A tryptophan sits just ahead of the Cys-Gly-Pro-Cys motif in our target, a thioredoxin domain-containing protein from Mucorales. A 65-residue minibinder is modelled with two helices lying across this tryptophan and the surface beside it. Every structure here, and every effect on binding, is predicted by computation rather than measured.

Target sequence: MNSLRISAKALPLRSLTARSFHTTQPWMKTVEISGKEFEKAVLQAEHPVFVDFYAEWCGPCKMLAPVLSKAVDAHPELTLYKVNVDDNMEISQKYNIASLPTVTAFHNGKVVDQFVGMINKAQIQTFVDAHAKRAD

Starting binder: DPEREEMYRDFFRGMKKFRRQKARRLRELRGGPPEERRSAERWFRALGAQYAEHLEEYRAWRAAQ

Each variant makes substitutions in the template, meaning the best binder so far. At the start, the binder's Met7 and Phe11 (helix 1) and Tyr51 and His54 (helix 2) surround that tryptophan, target Trp57.

## Variant 1: G14R and H54D

Problem: Binder Gly14 grazes target Asp86, while His54 rests on target Trp57. What happens when G14R and H54D put charges at both positions?

Solution: Predicted affinity is far lower, and no reliable binding pose emerges. Arginine may not fit where glycine sat, and aspartate is probably a poor partner for an aromatic ring. Either could be responsible.

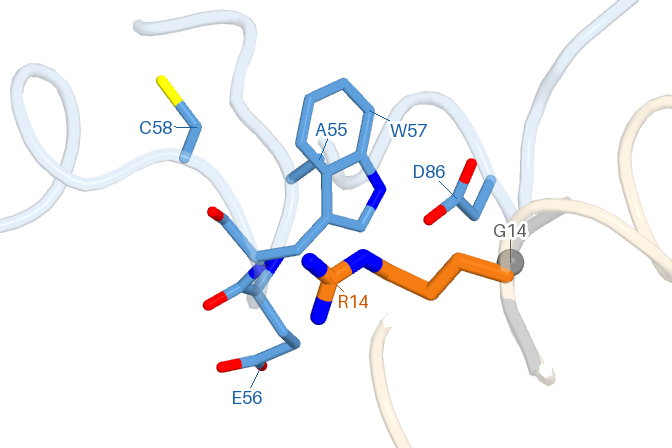
G14R laid onto the template's pose near target Trp57 and Asp86, with the old side chain gray, the new one orange and target residues blue. Throughout, dashed lines are the polar contacts of just the one model drawn; a bond that most other predictions lack is treated as absent in the text.

## Variant 2: F18I and Y51K

Problem: On binder helix 1, Phe18 lies against target Met89. Binder Tyr51 touches target Trp57 and hydrogen-bonds to target Asp86. How do F18I and Y51K fare?

Solution: The variant has much lower predicted affinity and cannot be placed with confidence. Removing two aromatic rings plausibly strips away important packing, though their separate contributions are unknown.

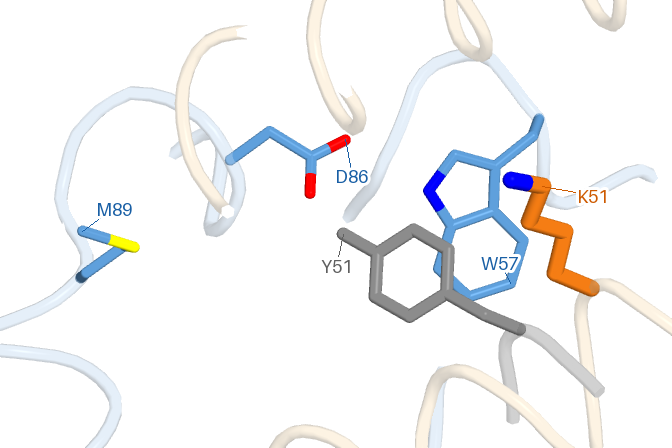
Y51K beside target Trp57, Asp86 and Met89.

## Variant 3: A40E and Y51W

Problem: A40E adds an acid where helix 2 brushes target Gln93, and Y51W enlarges the ring beside target Trp57. What is the effect?

Solution: Predicted affinity falls steeply, with no convincing pose. Tryptophan is aromatic but bulkier than tyrosine and lacks its hydroxyl. Alternatively, position 40 may have little room for glutamate.

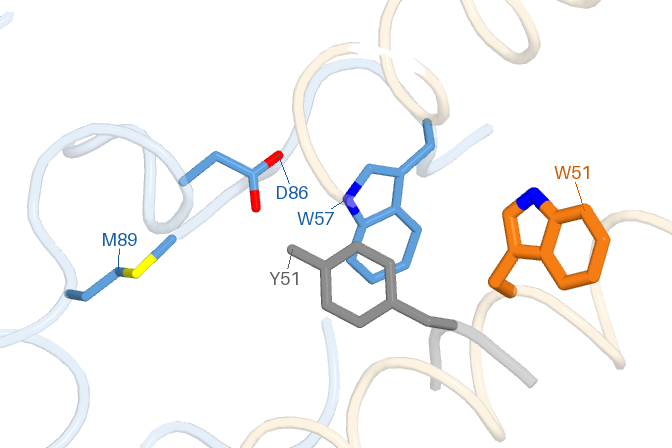
Y51W among target Trp57, Asp86 and Met89.

## Variant 4: F11A and W43F

Problem: Binder Phe11 touches target Trp57. Binder Trp43 spans the target's Met89, Ser92, Gln93, Asn96 and Ile97, hydrogen-bonding to the backbone of the last. What does shrinking both, with F11A and W43F, do?

Solution: Predicted affinity is lower. Ala11 still reaches target Trp57, while Phe43 retains target Ser92, Gln93 and Ile97 but cannot make the hydrogen bond. Reduced coverage at either position could explain the loss.

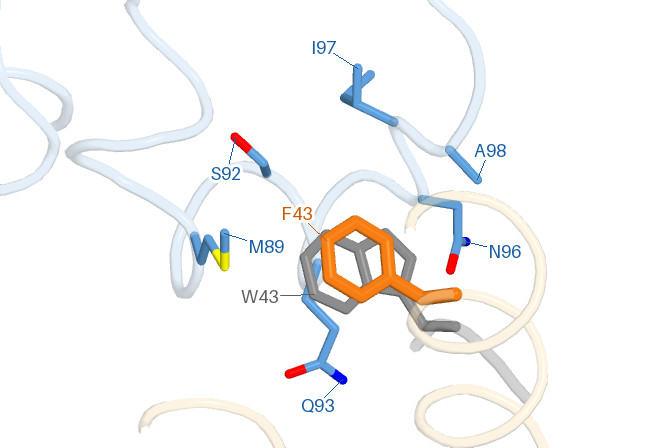
W43F against target Met89, Ser92, Gln93 and Ile97.

## Variant 5: D10V and W43L

Problem: D10V removes a helix 1 acid lying close to the similarly charged target Glu56. W43L replaces the broad ring over target Ser92 and Ile97 with leucine. Where does the pair land?

Solution: Predicted affinity is about the same, so the template stays. Leu43 contacts the target's Ser92, Gln93, Ile97 and Ala98, Val10 hardly reaches target Glu56, and binder Tyr51 loses its hydrogen bond. Relief from charge repulsion may offset the lost interactions.

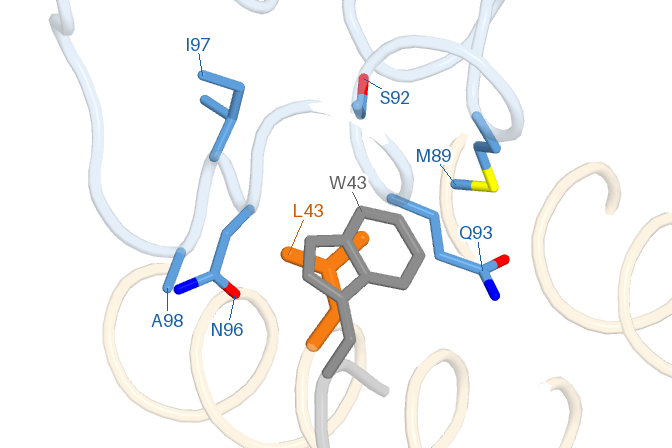
W43L next to target Ser92, Gln93, Ile97 and Ala98.

## Variant 6: F18D and L47F

Problem: Binder Phe18 meets target Met89, and Leu47 on helix 2 nestles against target Val85 and Ala98. What follows from F18D and L47F?

Solution: The result is far lower predicted affinity, without a dependable pose. A charge beside greasy methionine is probably costly, and a rigid ring may crowd the space that leucine fills.

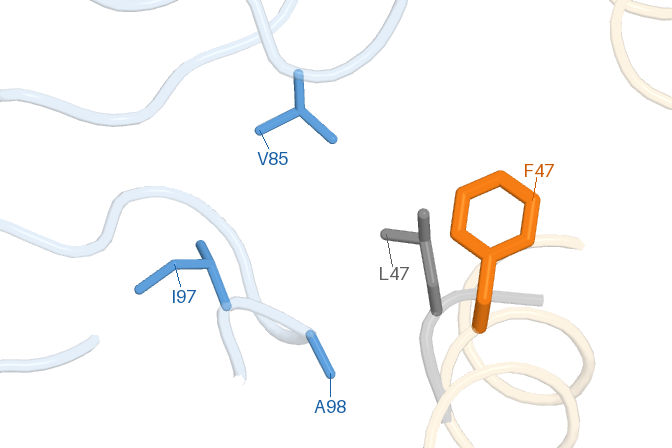
L47F overlaid on the template's pose, with target Val85, Ile97 and Ala98.

## Variant 7: R25I and F44M

Problem: Arg25 on binder helix 1 skims target Gln93, and Phe44 on helix 2 lightly touches target Met89 and Gln93. How do R25I and F44M affect the design?

Solution: Predicted affinity is higher, and both substitutions enter the template. Ile25 settles against target Gln93, while Met44 makes no consistent contact. Binder Arg24 gains a salt bridge to target Glu90, and Trp43 a hydrogen bond to the target's Ser92 backbone, so the benefit may be partly indirect.

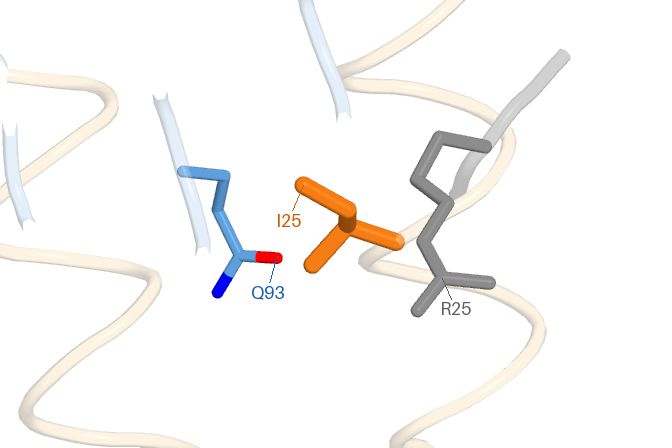
R25I alongside target Gln93.

## Variant 8: F18M and L47M

Problem: The template's Phe18 and Leu47 touch target Met89 and Ala98, respectively. What if F18M and L47M make both methionine?

Solution: Predicted affinity hardly moves, and neither substitution is kept. Met18 stays on target Met89, and Met47 reaches target Trp57, Ala98 and Leu100, but binder Ile25 and Trp43 lose contacts. Flexible, nonpolar replacements seem tolerable in this setting.

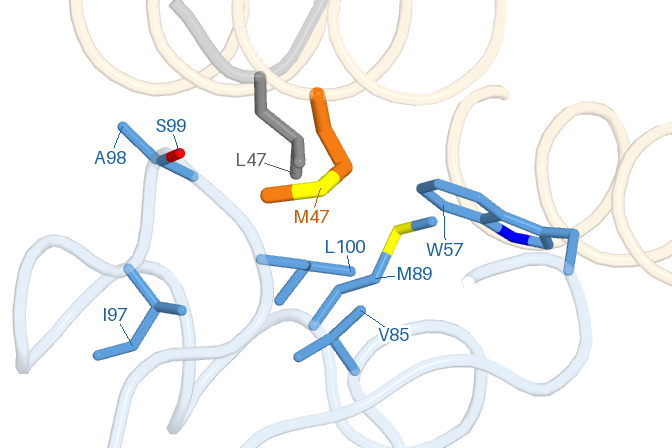
L47M amid target Trp57, Ala98 and Leu100.

## Variant 9: F11W and R24Y

Problem: F11W enlarges a ring touching target Trp57, while R24Y replaces the helix 1 arginine paired with target Glu90. Which way does the prediction go?

Solution: Predicted affinity drops sharply. Trp11 keeps contact with target Trp57, but Tyr24 finds no stable partner and the binder shifts. The lost salt bridge is a likely contributor, as is the added bulk at position 11.

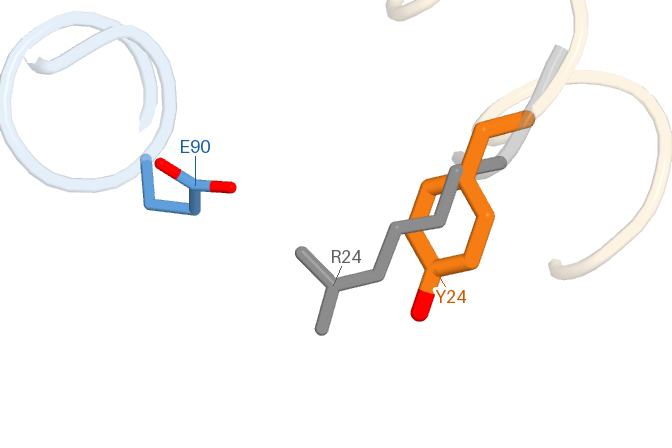
R24Y near target Glu90.

## Variant 10: W43F and Q50N

Problem: Binder Trp43 hydrogen-bonds to the backbones of target Ser92 and Ile97. Further along helix 2, Gln50 touches target Ser99 and bonds to the target's Leu100 backbone. What comes of W43F with Q50N?

Solution: This pair gives higher predicted affinity and becomes the template. In a shifted pose, Phe43 covers target Ser92, Gln93, Ile97 and Ala98. Asn50 keeps the backbone bond and adds a hydrogen bond to target Ser99. The shorter amide may suit this loop better, and the tryptophan's hydrogen bonds appear dispensable.

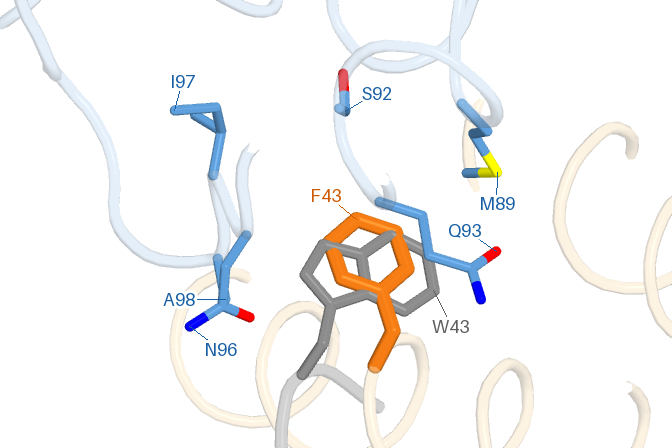
W43F with target Ser92, Gln93, Ile97 and Ala98.

## Variant 11: M44Y and Y51P

Problem: Binder Met44 now leans on target Met89, and Tyr51 remains against target Trp57. How does the binder respond to M44Y and Y51P?

Solution: Predicted affinity is much lower, and the pose becomes uncertain. Proline removes the aromatic ring and lacks the backbone NH that a helix uses for hydrogen bonding. That makes it the likelier cause, though Tyr44 may contribute.

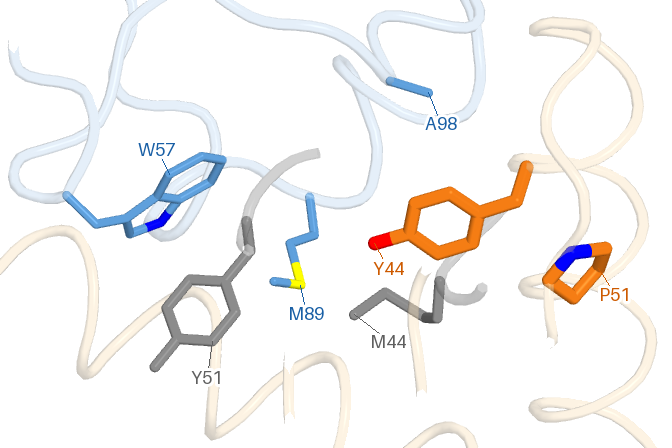
M44Y and Y51P placed on the template's pose, with target Trp57, Met89 and Ala98.

## Variant 12: A40I and F43L

Problem: Binder Ala40 just reaches target Gln93, part of the patch that Phe43 covers one helical turn away. What happens when A40I and F43L redistribute their bulk?

Solution: A large fall in predicted affinity follows. Ile40 presses on target Gln93, and Leu43 keeps target Ser92 and Gln93 but loses Ile97 and Ala98. Since leucine was tolerated in variant 5, the cause may be Ile40 or the changed template.

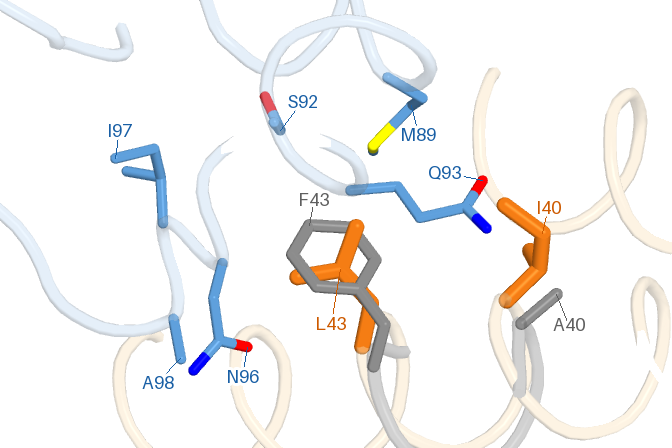
F43L and A40I facing target Ser92, Gln93, Ile97 and Ala98.

## Variant 13: F43I and N50D

Problem: F43I replaces the ring covering target Ile97 and Ala98, while N50D turns the amide bonded to target Ser99 and Leu100 into an acid. What results?

Solution: Predicted affinity is far lower. Ile43 touches target Ser92, Gln93 and Asn96, leaving Ile97 and Ala98. Asp50 preserves both hydrogen bonds, but moving a charge out of water is costly, so that penalty may add to the lost packing.

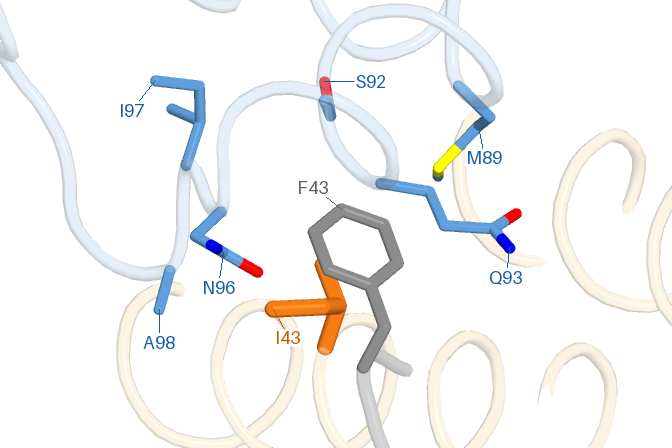
F43I by target Ser92, Gln93, Asn96, Ile97 and Ala98.

## Variant 14: A40K and L47M

Problem: Binder Ala40 sits at the fringe of target Gln93, and Leu47 now contacts target Trp57 and Ala98. How do the longer side chains of A40K and L47M perform?

Solution: They leave predicted affinity much lower. The pose moves, with Lys40 against target Gln93 and Met47 only brushing target Val85, Ile97 and Leu100. Methionine was tolerated in variant 8, which suggests that lysine may be displacing the helix.

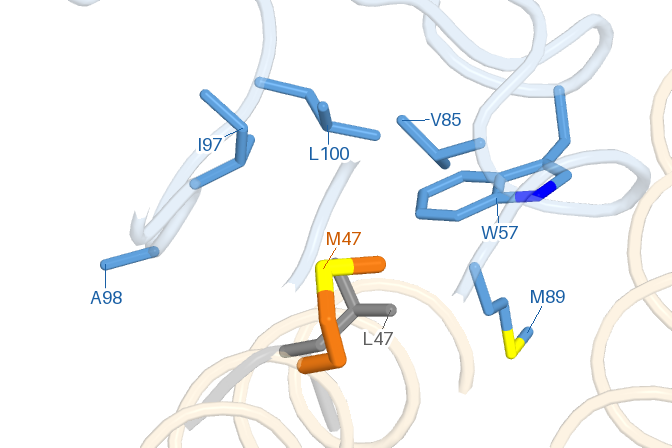
L47M near target Trp57, Val85, Ile97, Ala98 and Leu100.

## Variant 15: D10A and G14A

Problem: Binder Asp10 touches target Glu56 and now forms a salt bridge with target Lys62. Binder Gly14 lies just within reach of target Glu56, Trp57 and Asp86. What do D10A and G14A change?

Solution: Predicted affinity declines steeply. Ala10 stays on target Glu56 without the salt bridge, and Ala14 meets target Asp86. Losing the charge could matter, or even one added methyl at position 14 may hinder the helix's close approach.

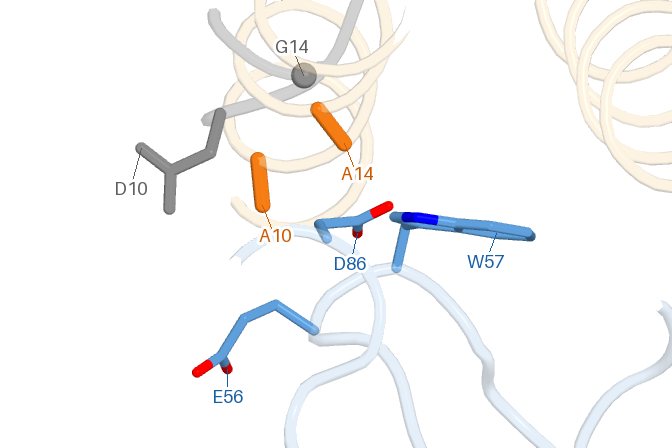
D10A and G14A near target Glu56, Trp57 and Asp86, with the old binder laid onto the new pose.

## Variant 16: A40L and N50Y

Problem: A40L enlarges the small residue near target Gln93, and N50Y puts a ring where asparagine bonds to target Ser99 and Leu100. How does this combination compare?

Solution: Its predicted affinity is far lower, and no trustworthy pose is found. Tyrosine probably cannot reproduce the amide's short-range hydrogen bonds, and leucine may crowd position 40.

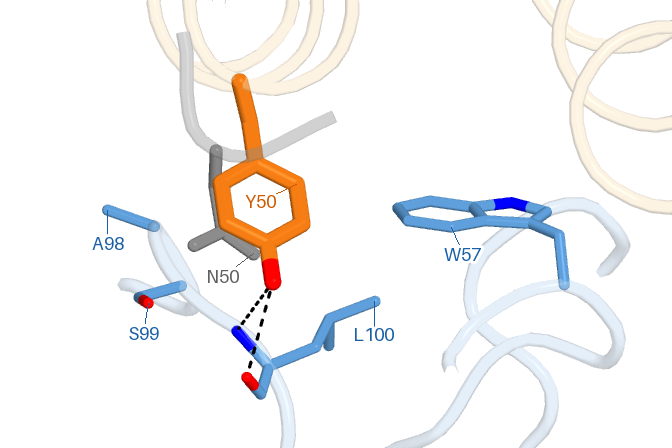
N50Y beside target Trp57, Ala98, Ser99 and Leu100.

## Variant 17: D10A and Q21N

Problem: D10A again removes the acid beside target Glu56 and Lys62. This time it comes with Q21N, which shortens a helix 1 amide touching target Asp86 and Met89. What is the outcome?

Solution: Predicted affinity rises, and the template takes both substitutions. Asn21 hydrogen-bonds to the target's Asp86 backbone while staying against Met89. Ala10 touches target Glu56, which gains a salt bridge from binder Arg13. Either substitution could supply the benefit, but the result points to G14A as the likely liability in variant 15.

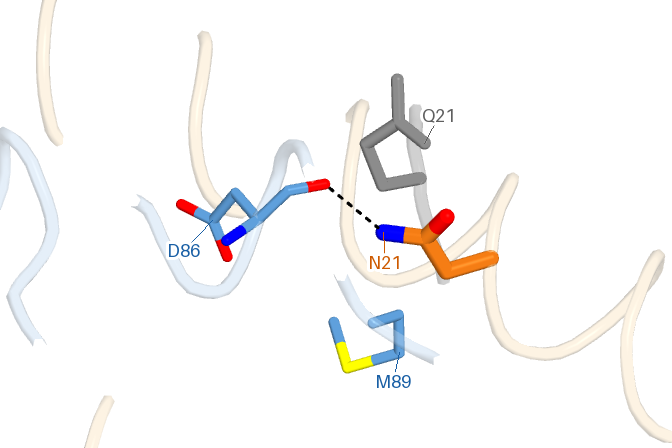
Q21N next to target Asp86 and Met89.

## Variant 18: R24K and I25Q

Problem: Binder Arg24 pairs with target Glu90, and Ile25 now rests on target Met89. What happens with R24K, which keeps the charge, and I25Q, which adds polarity?

Solution: Predicted affinity ends up much lower. Lys24 has no lasting target contact, and Gln25 trades the methionine packing for a hydrogen bond to target Gln93. The salt bridge may need arginine's reach and forked tip, and the new bond apparently fails to repay the losses.

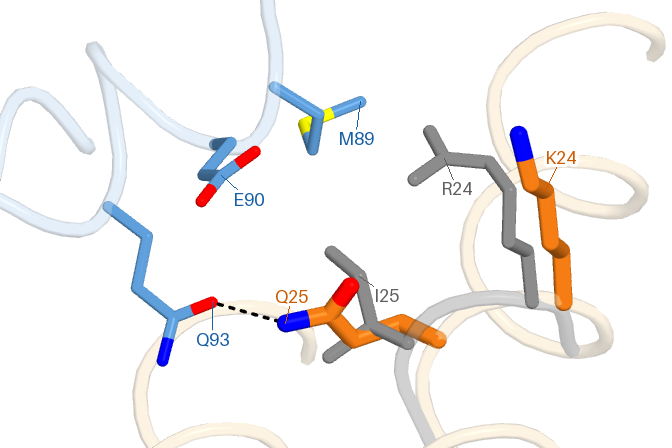
I25Q and R24K opposite target Met89, Glu90 and Gln93.

## Variant 19: K17R and N50R

Problem: Lys17 on binder helix 1 touches target Asp86 and pairs with target Asp87, while binder Asn50 bonds to target Ser99 and Leu100. What do K17R and N50R bring?

Solution: Predicted affinity is lower, so the template stands. Arg17 keeps the salt bridge, and Arg50 touches target Ser99 but loses both hydrogen bonds. Binder Asn21 also loses its backbone bond. Together, those missing bonds plausibly explain the decline.

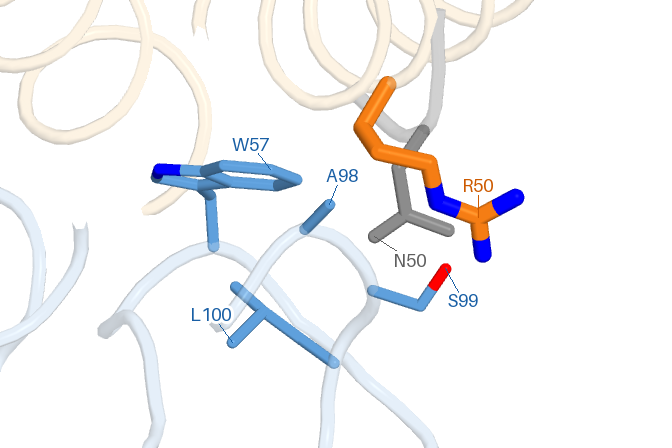
N50R alongside target Trp57, Ala98, Ser99 and Leu100.

## What this target wants

The best design is variant 17, whose predicted affinity is far higher than the starting binder's and whose interface is modelled with confidence. It carries D10A, Q21N, R25I, W43F, F44M and Q50N.

Final binder: DPEREEMYRAFFRGMKKFRRNKARILRELRGGPPEERRSAERFMRALGANYAEHLEEYRAWRAAQ

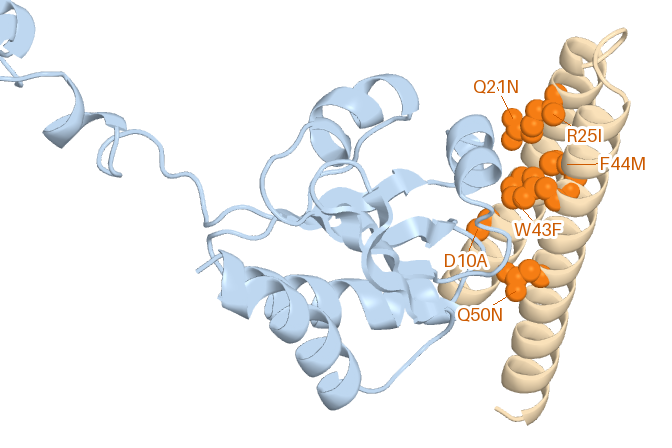
The final complex, with the target pale blue, the binder pale orange and side chains that differ from the start as orange spheres.

The predictions favor nonpolar coverage of two target residues. Trp57 is enclosed by the binder's Met7, Phe11, Leu47, Tyr51 and His54, and Met89 by the binder's Ile25, Phe43, Met44 and Leu47. Phenylalanine at binder position 43 also extends to target Ile97 and Ala98, although leucine is tolerated there in one setting.

Around this core, the predictions favor short amides at binder positions 21 and 50, which bond to the target backbone at Asp86 and Leu100. They also favor positive partners for the target's acids: binder Arg13, Lys17 and Arg24 meet target Glu56, Asp87 and Glu90, with a neutral alanine at binder position 10.

Because substitutions come in pairs, what to avoid is an inference. Predicted affinity is lower in every variant that enlarges the binder's Gly14 or Ala40, replaces its Tyr51, Arg24 or Asn50, or puts aspartate at position 18 or 54. The predictions favor keeping the close approaches small, the core uncharged and the salt bridges around its edge.